# Reading a minibinder interface on a Pseudomonas TIGR02444 protein

A tryptophan near the N terminus, with its broad indole ring, is the most distinctive residue on the helical surface we are looking at. It belongs to our target, a TIGR02444 family protein from Pseudomonas.

The target sequence: MPKDLWDFALALYALPGVEEACLRAQDAGENVCLLLCGAWLESRRIAWRADRQRLLQNLTQAHESAFIAPLRALRNSWRSAAASDTEVAVLREEVKQLELRAERLLLQRLQAACQSWPGDMSGGDAGACHSWARHLTDDATLRQLLRYESAG

The starting minibinder, 82 residues long: MKKYKLTEEEKEALEILEEEPEKSGIDFDEDEKDEEGEYEEYFVEIAKEAEAILSPYLDNGNIFSYQRAIDEVLELAEKYKK

Backbone model:
């Protein structure tokens, strides 16, 4: 598995069914960067802990409310105007680019926050019920697709 | 590589050509010297395919979906590159 979170996330996202499930989770209000970061932590055998999850969720929430959500709301509010005004459509595309850059930045910050955590699960190994995916999403498909355990 | 760089000018040119291909487009500068509307229609087709690849991700995608779409556009460009 790729060591860098970005490369790992792209590889995972390309697997059958993952993109569709992530977009569904996004529509339900979940953050895809955080979900894929959780899968990455699982693949590195970094144990789930409530304090670790709280740290990543707080970082994600702060980044979402400060940068991503305002840009998305602005872009959505221009949808009708952009449909009938090509100059507004260009502006709306630029806002989308800023939103995407903010998402990329969030992923980088998540990696920086957790990449030094020990990876041999010595501090909280508890079995499948403590997997990162089961704690980060309610989506049953993602809980299956984002598990690292040898499922065969 | 900067995303979308070609789209703004290309979209305007494509829109003019599609609306009225024989109308004008020569008044100003002699556009880039491809001499033939055939070449501009070639760019129109490429832009349409790129837009079809990218447009699903402009409203509901995320950075991961967008990166996949960019890779598809790059493959499209290789298909049309000499």
């Amino acid at each position: 598995m790729p060591k860098d979170l970005w490369d790992f996330a792209l590889a995972l996202y390309a697997l059958p069914g993952v993109e569709e499930a992530c977009l569904r989770a996004q529509d339900a209000g979940e953050n895809v960067c955080l979900l894929l970061c959780g899968a990455w932590l699982e693949s590195r055998r970094i144990a789930w802990r409530a304090d670790r999850q709280r740290l990543l969720q707080n970082l994600t929430q702060a980044h979402e409310s400060a940068f991503i959500a305002p840009l998305r709301a602005l872009r959505n509010s221009w949808r009708s105007a952009a449909a009938s005004d090509t100059e507004v459509a260009v502006l709306r595309e630029e806002v989308k680019q800023l939103e995407l850059r903010a998402e990329r930045l969030l992923l980088q910050r998540l990696q920086a926050a957790c990449q030094s955590w020990p990876g041999d699960m010595s501090g909280g190994d508890a079995g499948a019920c403590h997997s990162w995916a089961r704690h980060l999403t309610d989506d049953a498909t993602l809980r299956q697709l984002l598990r690292y355990e040898s499922a065969g | 590589m900067k995303k979308y760089k070609l789209t703004e000018e290309e979209k305007e040119a494509l829109e003019i050509l599609e609306e009225e291909p024989e109308k004008s487009g020569i008044d100003f500068d002699e556009d880039e010297k491809d001499e033939e509307g055939e070449y501009e229609e070639y760019f129109v087709e490429i832009a349409k395919e790129a837009e079809a690849i990218l447009s699903p991700y402009l409203d509901n995608g995320n950075i991961f979906s967008y990166q996949r779409a960019i890779d598809e556009v790059l493959e499209l460009a290789e298909k049309y590159k000499k």

Every structure and binding outcome here is computed rather than measured, and may be mistaken. Each round edits the parent sequence, meaning the best binder so far. Edited residues are always the binder's, and the partners they touch are the target's.

## Round 1: Ser65 to Val, Arg68 to Glu

Both edits fall in helix 3. The starting binder cannot be placed reliably on the target, so neither old residue has contacts we can assign. With these edits in place, the binder is predicted to bind more loosely. Its placement remains uncertain, leaving no structural explanation, and the parent sequence stays.

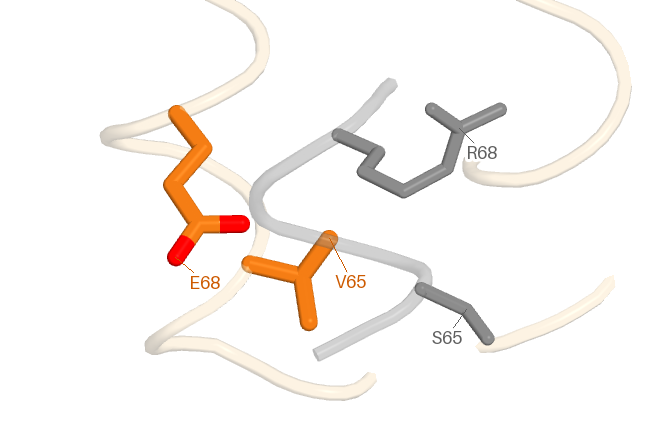
Ser65 to Val and Arg68 to Glu, with the old binder laid onto the new pose, old side chains gray and new ones orange; target residues, blue in close-ups, are too distant to appear. These views use one predicted model apiece and draw its polar contacts as dashes; only those that persist from model to model count as bonds in the text.

## Round 2: Asn60 to Thr, Ile63 to Val, Phe64 to Tyr

Asn60 lies in the loop before helix 3, and the other two in the helix itself, all without assignable partners. This variant probably binds worse, going by the prediction. The changes are chemically modest, but without a dependable pose we cannot say which matters. None is kept.

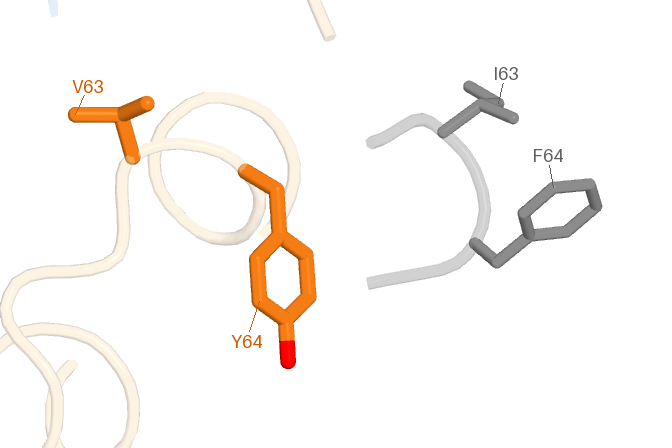
Phe64 to Tyr and Ile63 to Val, with the old binder laid onto the new pose and no target residue near enough to draw.

## Round 3: Phe64 to Val, Arg68 to Lys

Helix 3, its contacts still undefined, gives up an aromatic ring and trades a guanidinium for an amine. One would expect this variant to bind more weakly than the parent sequence. Again there is no trustworthy interface to interpret, and the edits are dropped.

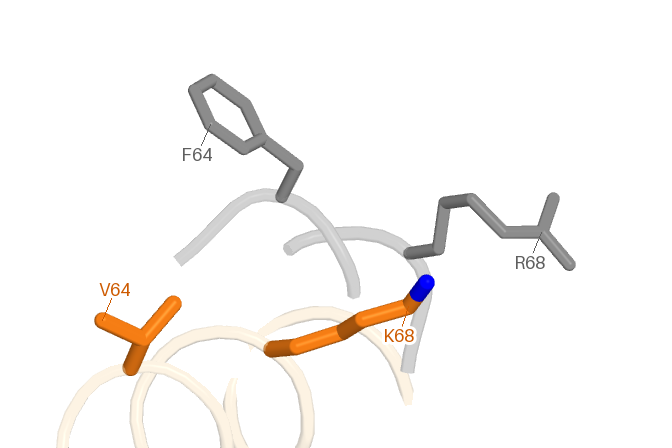
Phe64 to Val and Arg68 to Lys, with the old binder superposed on the new pose and no target residue within drawing range.

## Round 4: Asp59 to Glu, Asn60 to Arg

The acid ending helix 2 grows by a methylene, and the adjacent loop residue gains a positive charge. Neither has an established partner. For this binder, the pair is predicted to help binding, and it enters the parent sequence.

We now have a defined complex. Glu59 forms salt bridges with target Arg79 and Arg92, while Arg60 lies against target Leu23 and pairs with Asp27. Complementary charges on adjacent residues plausibly fix the binder's orientation, though we cannot divide the credit between the edits.

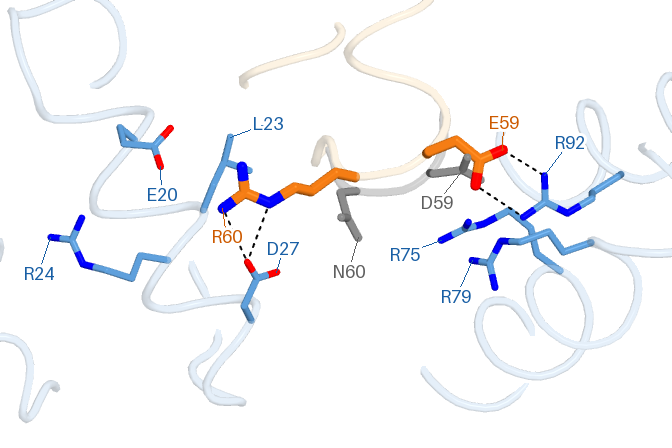
Asp59 to Glu and Asn60 to Arg, with target Leu23, Asp27, Arg79 and Arg92 among the residues shown.

## Round 5: Glu8 to Asn, Gly61 to Trp, Asn62 to Ile

Glu8, in helix 1, rests on target Val90. In the loop, the Gly61 backbone hydrogen-bonds to target Lys96, and Asn62 to Tyr13 and Gln26. Were the binder to take on these edits, the predicted result would be a large loss of binding, so they are left behind.

The pose becomes uncertain. Isoleucine has no side-chain hydrogen bonds to offer, and tryptophan may be too bulky for this turn.

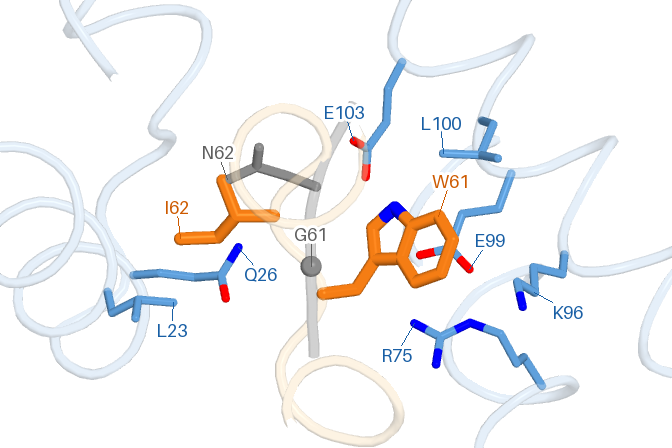
Asn62 to Ile and Gly61 to Trp near target Leu23, Gln26, Lys96 and Leu100.

## Round 6: Glu59 to Ile, Arg60 to Ile, Gly61 to Pro

Glu59 pairs with target Arg79 and Arg92, Arg60 with Asp27, and the Gly61 backbone bonds to Lys96. Once these edits are made, the modelled binder holds the target more loosely, and the parent sequence stands.

No clear binding mode survives. Isoleucines cannot form the salt bridges, and proline restricts the backbone, either of which could unsettle the loop.

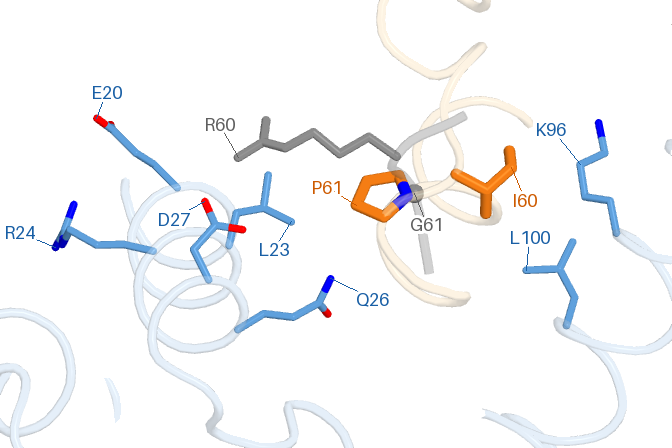
Arg60 to Ile and Gly61 to Pro near target Leu23, Gln26, Asp27 and Lys96.

## Round 7: Glu12 to Leu, Arg60 to Asn, Arg68 to Lys

Glu12, in helix 1, sits near the like-charged target Glu93. Arg60 engages target Leu23 and Asp27, while Arg68 lies across Tyr13 and Ala14 and pairs with Glu19. By the prediction, this variant probably binds far worse, and it is discarded.

The binder loses its defined position. Any relief of repulsion at position 12 is presumably outweighed by removing the arginines, since asparagine lacks both reach and charge, and lysine lacks the flat guanidinium.

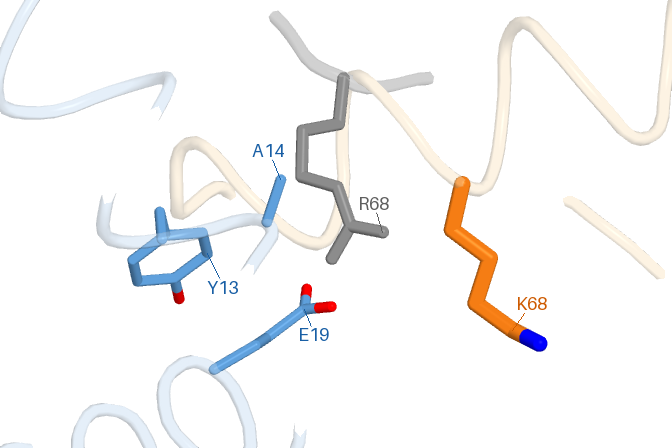
Arg68 to Lys beside target Tyr13, Ala14 and Glu19, with the variant laid onto the earlier design's pose.

## Round 8: Glu59 to Tyr, Phe64 to Met, Gln67 to Ile

Glu59 bridges target Arg79 and Arg92. Phe64 occupies a hydrophobic pocket of target Trp6, Ala9, Tyr13, Val32, Cys33, Leu36 and Leu107, and Gln67, a turn along helix 3, covers Trp6 and Leu10. One would expect much weaker binding than the parent sequence offers, so nothing changes.

The new contacts cannot be read reliably. Flexible methionine may fill the pocket less well than a ring, but the lost charge at position 59 could matter as much.

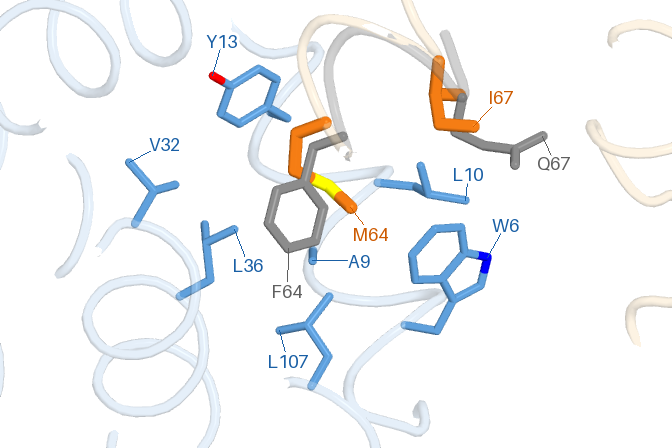
Phe64 to Met and Gln67 to Ile among target Trp6, Ala9, Leu10, Tyr13, Val32, Leu36 and Leu107.

## Round 9: Glu8 to Arg, Arg60 to Leu, Ile63 to Phe

Glu8 touches target Val90, and Arg60 meets Leu23 and Asp27. Ile63 sits against target Trp6, Leu100 and Glu103, its backbone bonded to that glutamate. For this binder, the combination is predicted to hinder binding severely, and it is set aside.

The docking is again unresolved. Leucine cannot pair with target Asp27, and phenylalanine may crowd position 63, though neither effect is isolated.

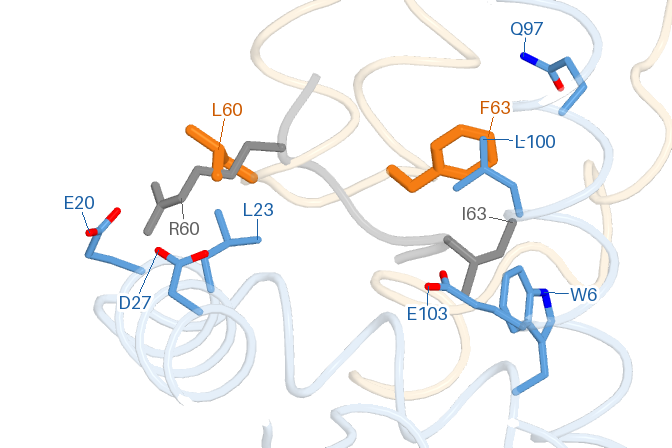
Ile63 to Phe and Arg60 to Leu, laid onto the earlier design's pose, near target Trp6, Leu23, Asp27, Leu100 and Glu103.

## Round 10: Glu9 to Val, Glu12 to Tyr, Ala13 to Phe

In helix 1, Glu9 grazes target Ala89 and Glu93, Glu12 lies near that same glutamate, and Ala13 has no consistent partner. Were the binder to take on these edits, the result would be a large predicted improvement. All three join the parent sequence.

Val9 now rests on target Ala89, Tyr12 spreads over Val90, Glu93, Glu94 and Gln97, and Phe13 meets Glu93. The likely gain comes from replacing acids that face an acidic helix with neutral packing surface. Elsewhere, binder Leu58 picks up target Arg75 and Arg92, Gly61 switches its backbone bond from Lys96 to Gln26, and binder Arg68 leaves Tyr13 and Ala14.

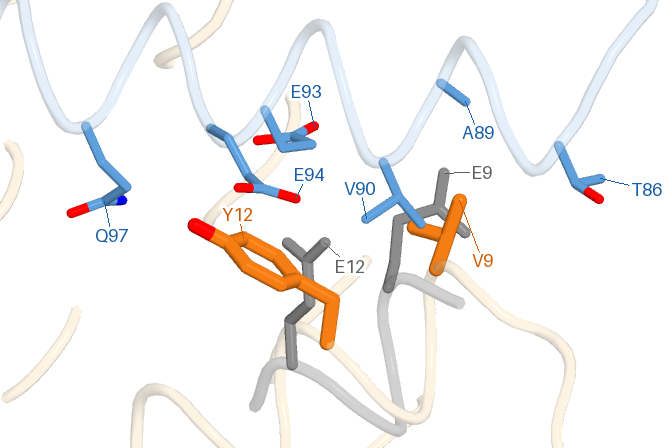
Glu12 to Tyr and Glu9 to Val beside target Thr86, Ala89, Val90, Glu93, Glu94 and Gln97.

## Round 11: Glu8 to Asp, Phe13 to Leu, Ile63 to Ala

Glu8 only brushes target Thr86 and Val90, Phe13 leans on Glu93, and Ile63 contacts Trp6, Leu100 and Glu103. With all three shortened, the binder is predicted to bind more tightly, and this becomes the parent sequence.

Asp8 hydrogen-bonds to target Thr86, Leu13 scarcely reaches Glu93, and Ala63 retains Trp6 and the backbone bond to Glu103. Binder Val9, Glu59 and Phe64 gain packing against target Glu93, Arg79 and Leu10, respectively. Binder Leu58 stops packing against target Arg75 and Arg92, as does Tyr66 against Gln97. Smaller side chains may let their neighbours seat better.

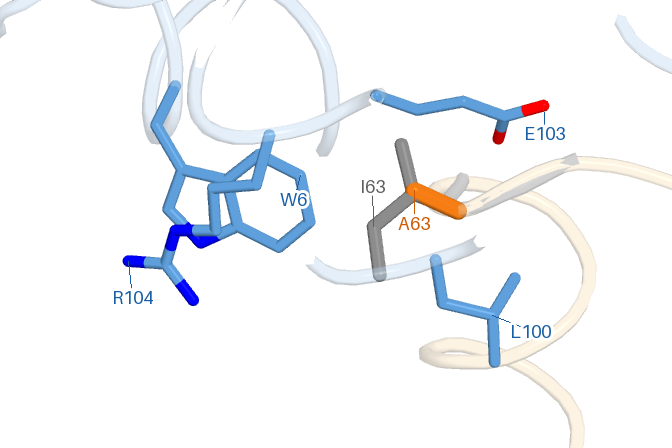
Ile63 to Ala beside target Trp6, Leu100, Glu103 and Arg104.

## Round 12: Asp8 to Pro, Ala63 to Ile, Gln67 to Tyr

Asp8 bonds to target Thr86, Ala63 meets Trp6 and Glu103, and Gln67 covers Trp6 and Leu10. As modelled, this variant probably binds far worse, and it is not kept.

Pro8 touches target Thr86 without the hydrogen bond. Ile63 regains packing against target Leu100 and Glu103, but Tyr67 and Phe64 both lose Leu10. Added bulk may shift helix 3 in its pocket, so extra contact at one position need not mean a better interface.

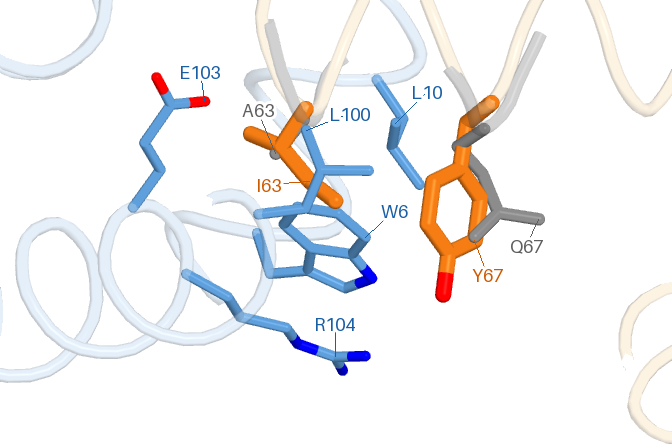
Ala63 to Ile and Gln67 to Tyr with target Trp6, Leu10, Leu100, Glu103 and Arg104.

## Round 13: Leu58 to Lys, Ala63 to Met, Gln67 to Leu

Leu58, in helix 2, lies against target Glu93 and Lys96, its backbone bonded to Arg75. Ala63 and Gln67 both touch target Trp6. One would expect this variant to bind much more weakly than the parent sequence, which is retained.

Lys58 keeps only the backbone bond, perhaps disfavored beside the target's basic residues. Met63 extends to target Arg104, but Leu67 loses Leu10 and binder Phe64 loses Trp6, again suggesting a displaced helix 3.

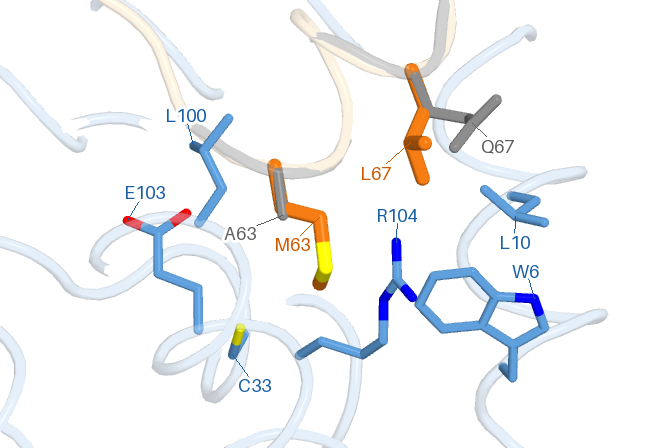
Ala63 to Met and Gln67 to Leu near target Trp6, Leu10, Glu103 and Arg104.

## Round 14: Leu58 to Tyr, Arg60 to Phe, Gly61 to Pro

Leu58 contacts target Arg75, Glu93 and Lys96, Arg60 holds Leu23 and Asp27, and Gly61 bonds to Gln26. For this binder, the edits are computed to hinder binding greatly, and they are dropped.

The complex is no longer well defined. Plausibly, the new rings cannot make up for a lost salt bridge and a stiffened turn.

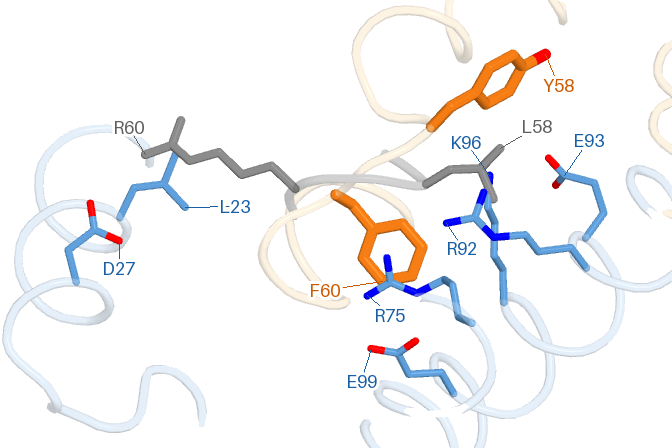
Arg60 to Phe and Leu58 to Tyr near target Leu23, Asp27, Arg75, Glu93 and Lys96.

## Round 15: Asp8 to Glu, Glu59 to Asp, Ala63 to Ile

Asp8 bonds to target Thr86, Glu59 lies along Arg79 while pairing with it and Arg92, and Ala63 touches Trp6. Taking on these edits would bring a predicted loss of binding, so the parent sequence stays.

Asp59 keeps the salt bridges but not the packing, and Glu8 touches target Thr86 without bonding to it. Ile63 again coincides with binder Phe64 losing target Leu10, which supports the crowding interpretation without proving it.

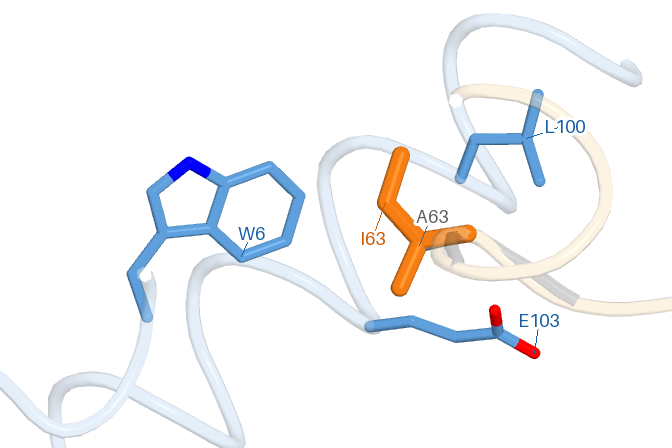
Ala63 to Ile beside target Trp6, Leu100 and Glu103.

## Round 16: Ile16 to Thr, Arg60 to Leu, Gly61 to Leu

Ile16, in helix 1, rests on target Gln97, Arg60 engages Leu23 and Asp27, and Gly61 bonds to Gln26. Once edited this way, the binder is predicted to bind far more loosely, and the variant is rejected.

Thr16 and Leu61 merely skim target Gln97 and Lys96. Leu60 makes a backbone bond to target Gln26, but the salt bridge is gone. Binder Val9 loses its packing and Tyr57 its backbone bond to target Lys96, suggesting that the disturbance spreads.

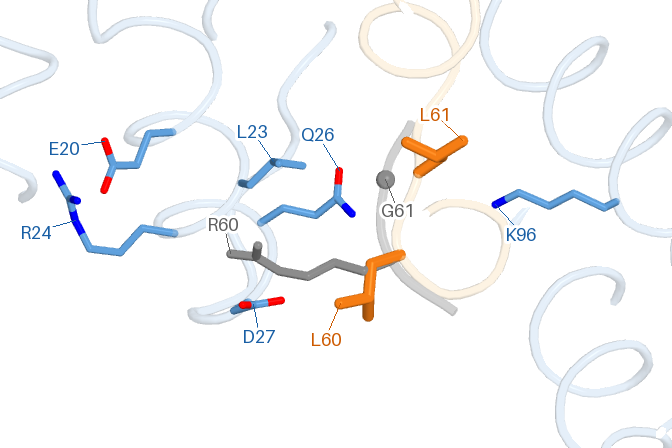
Arg60 to Leu and Gly61 to Leu near target Leu23, Gln26, Asp27 and Lys96.

## Round 17: Val9 to Glu, Tyr12 to Glu, Arg60 to Asn

Val9 and Tyr12 cover the target helix around Glu93, while Arg60 pairs with target Asp27. The prediction is that this variant probably binds far worse, and it is not carried forward.

No reliable pose remains. Returning acids to an acidic surface while removing the loop's positive charge likely weakens both regions at once.

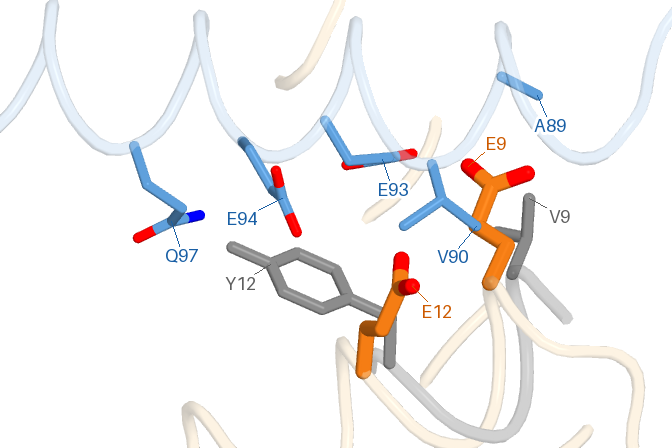
Tyr12 to Glu and Val9 to Glu, laid onto the earlier design's pose, beside target Ala89, Val90, Glu93, Glu94 and Gln97.

## What the target asks of a binder

The best design is the one from round 11, predicted to bind far better than the start. It carries Asp8, Val9, Tyr12, Leu13, Glu59, Arg60 and Ala63 in place of the original residues.

Its sequence: MKKYKLTDVEKYLLEILEEEPEKSGIDFDEDEKDEEGEYEEYFVEIAKEAEAILSPYLERGNAFSYQRAIDEVLELAEKYKK

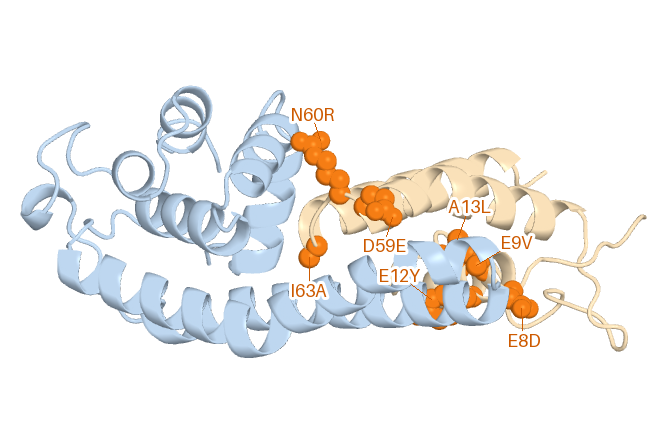
The whole final complex, with the target pale blue, the binder pale orange, and side chains that differ from the start as orange spheres.

The predictions favor a charge-matched turn between helices 2 and 3: glutamate at binder position 59 for target Arg79 and Arg92, and arginine at 60 for Leu23 and Asp27. Binder Leu58 adds nonpolar packing, while Gly61 and Asn62 supply hydrogen bonds around target Gln26.

On helix 3, they favor Phe64 in the hydrophobic pocket beside target Trp6, with a small alanine at 63, Gln67 over target Trp6 and Leu10, and Arg68 reaching target Glu19. On helix 1, they favor neutral packing residues at 9, 12 and 16 against the target surface from Ala89 to Gln97, with Asp8 bonding to target Thr86.

Because the edits came in groups, each preference is an inference. Taken together, the predictions argue against acids facing target Glu93, uncharged replacements at binder positions 59 and 60, proline or bulk at 61, and larger side chains at 63 that may unseat Phe64.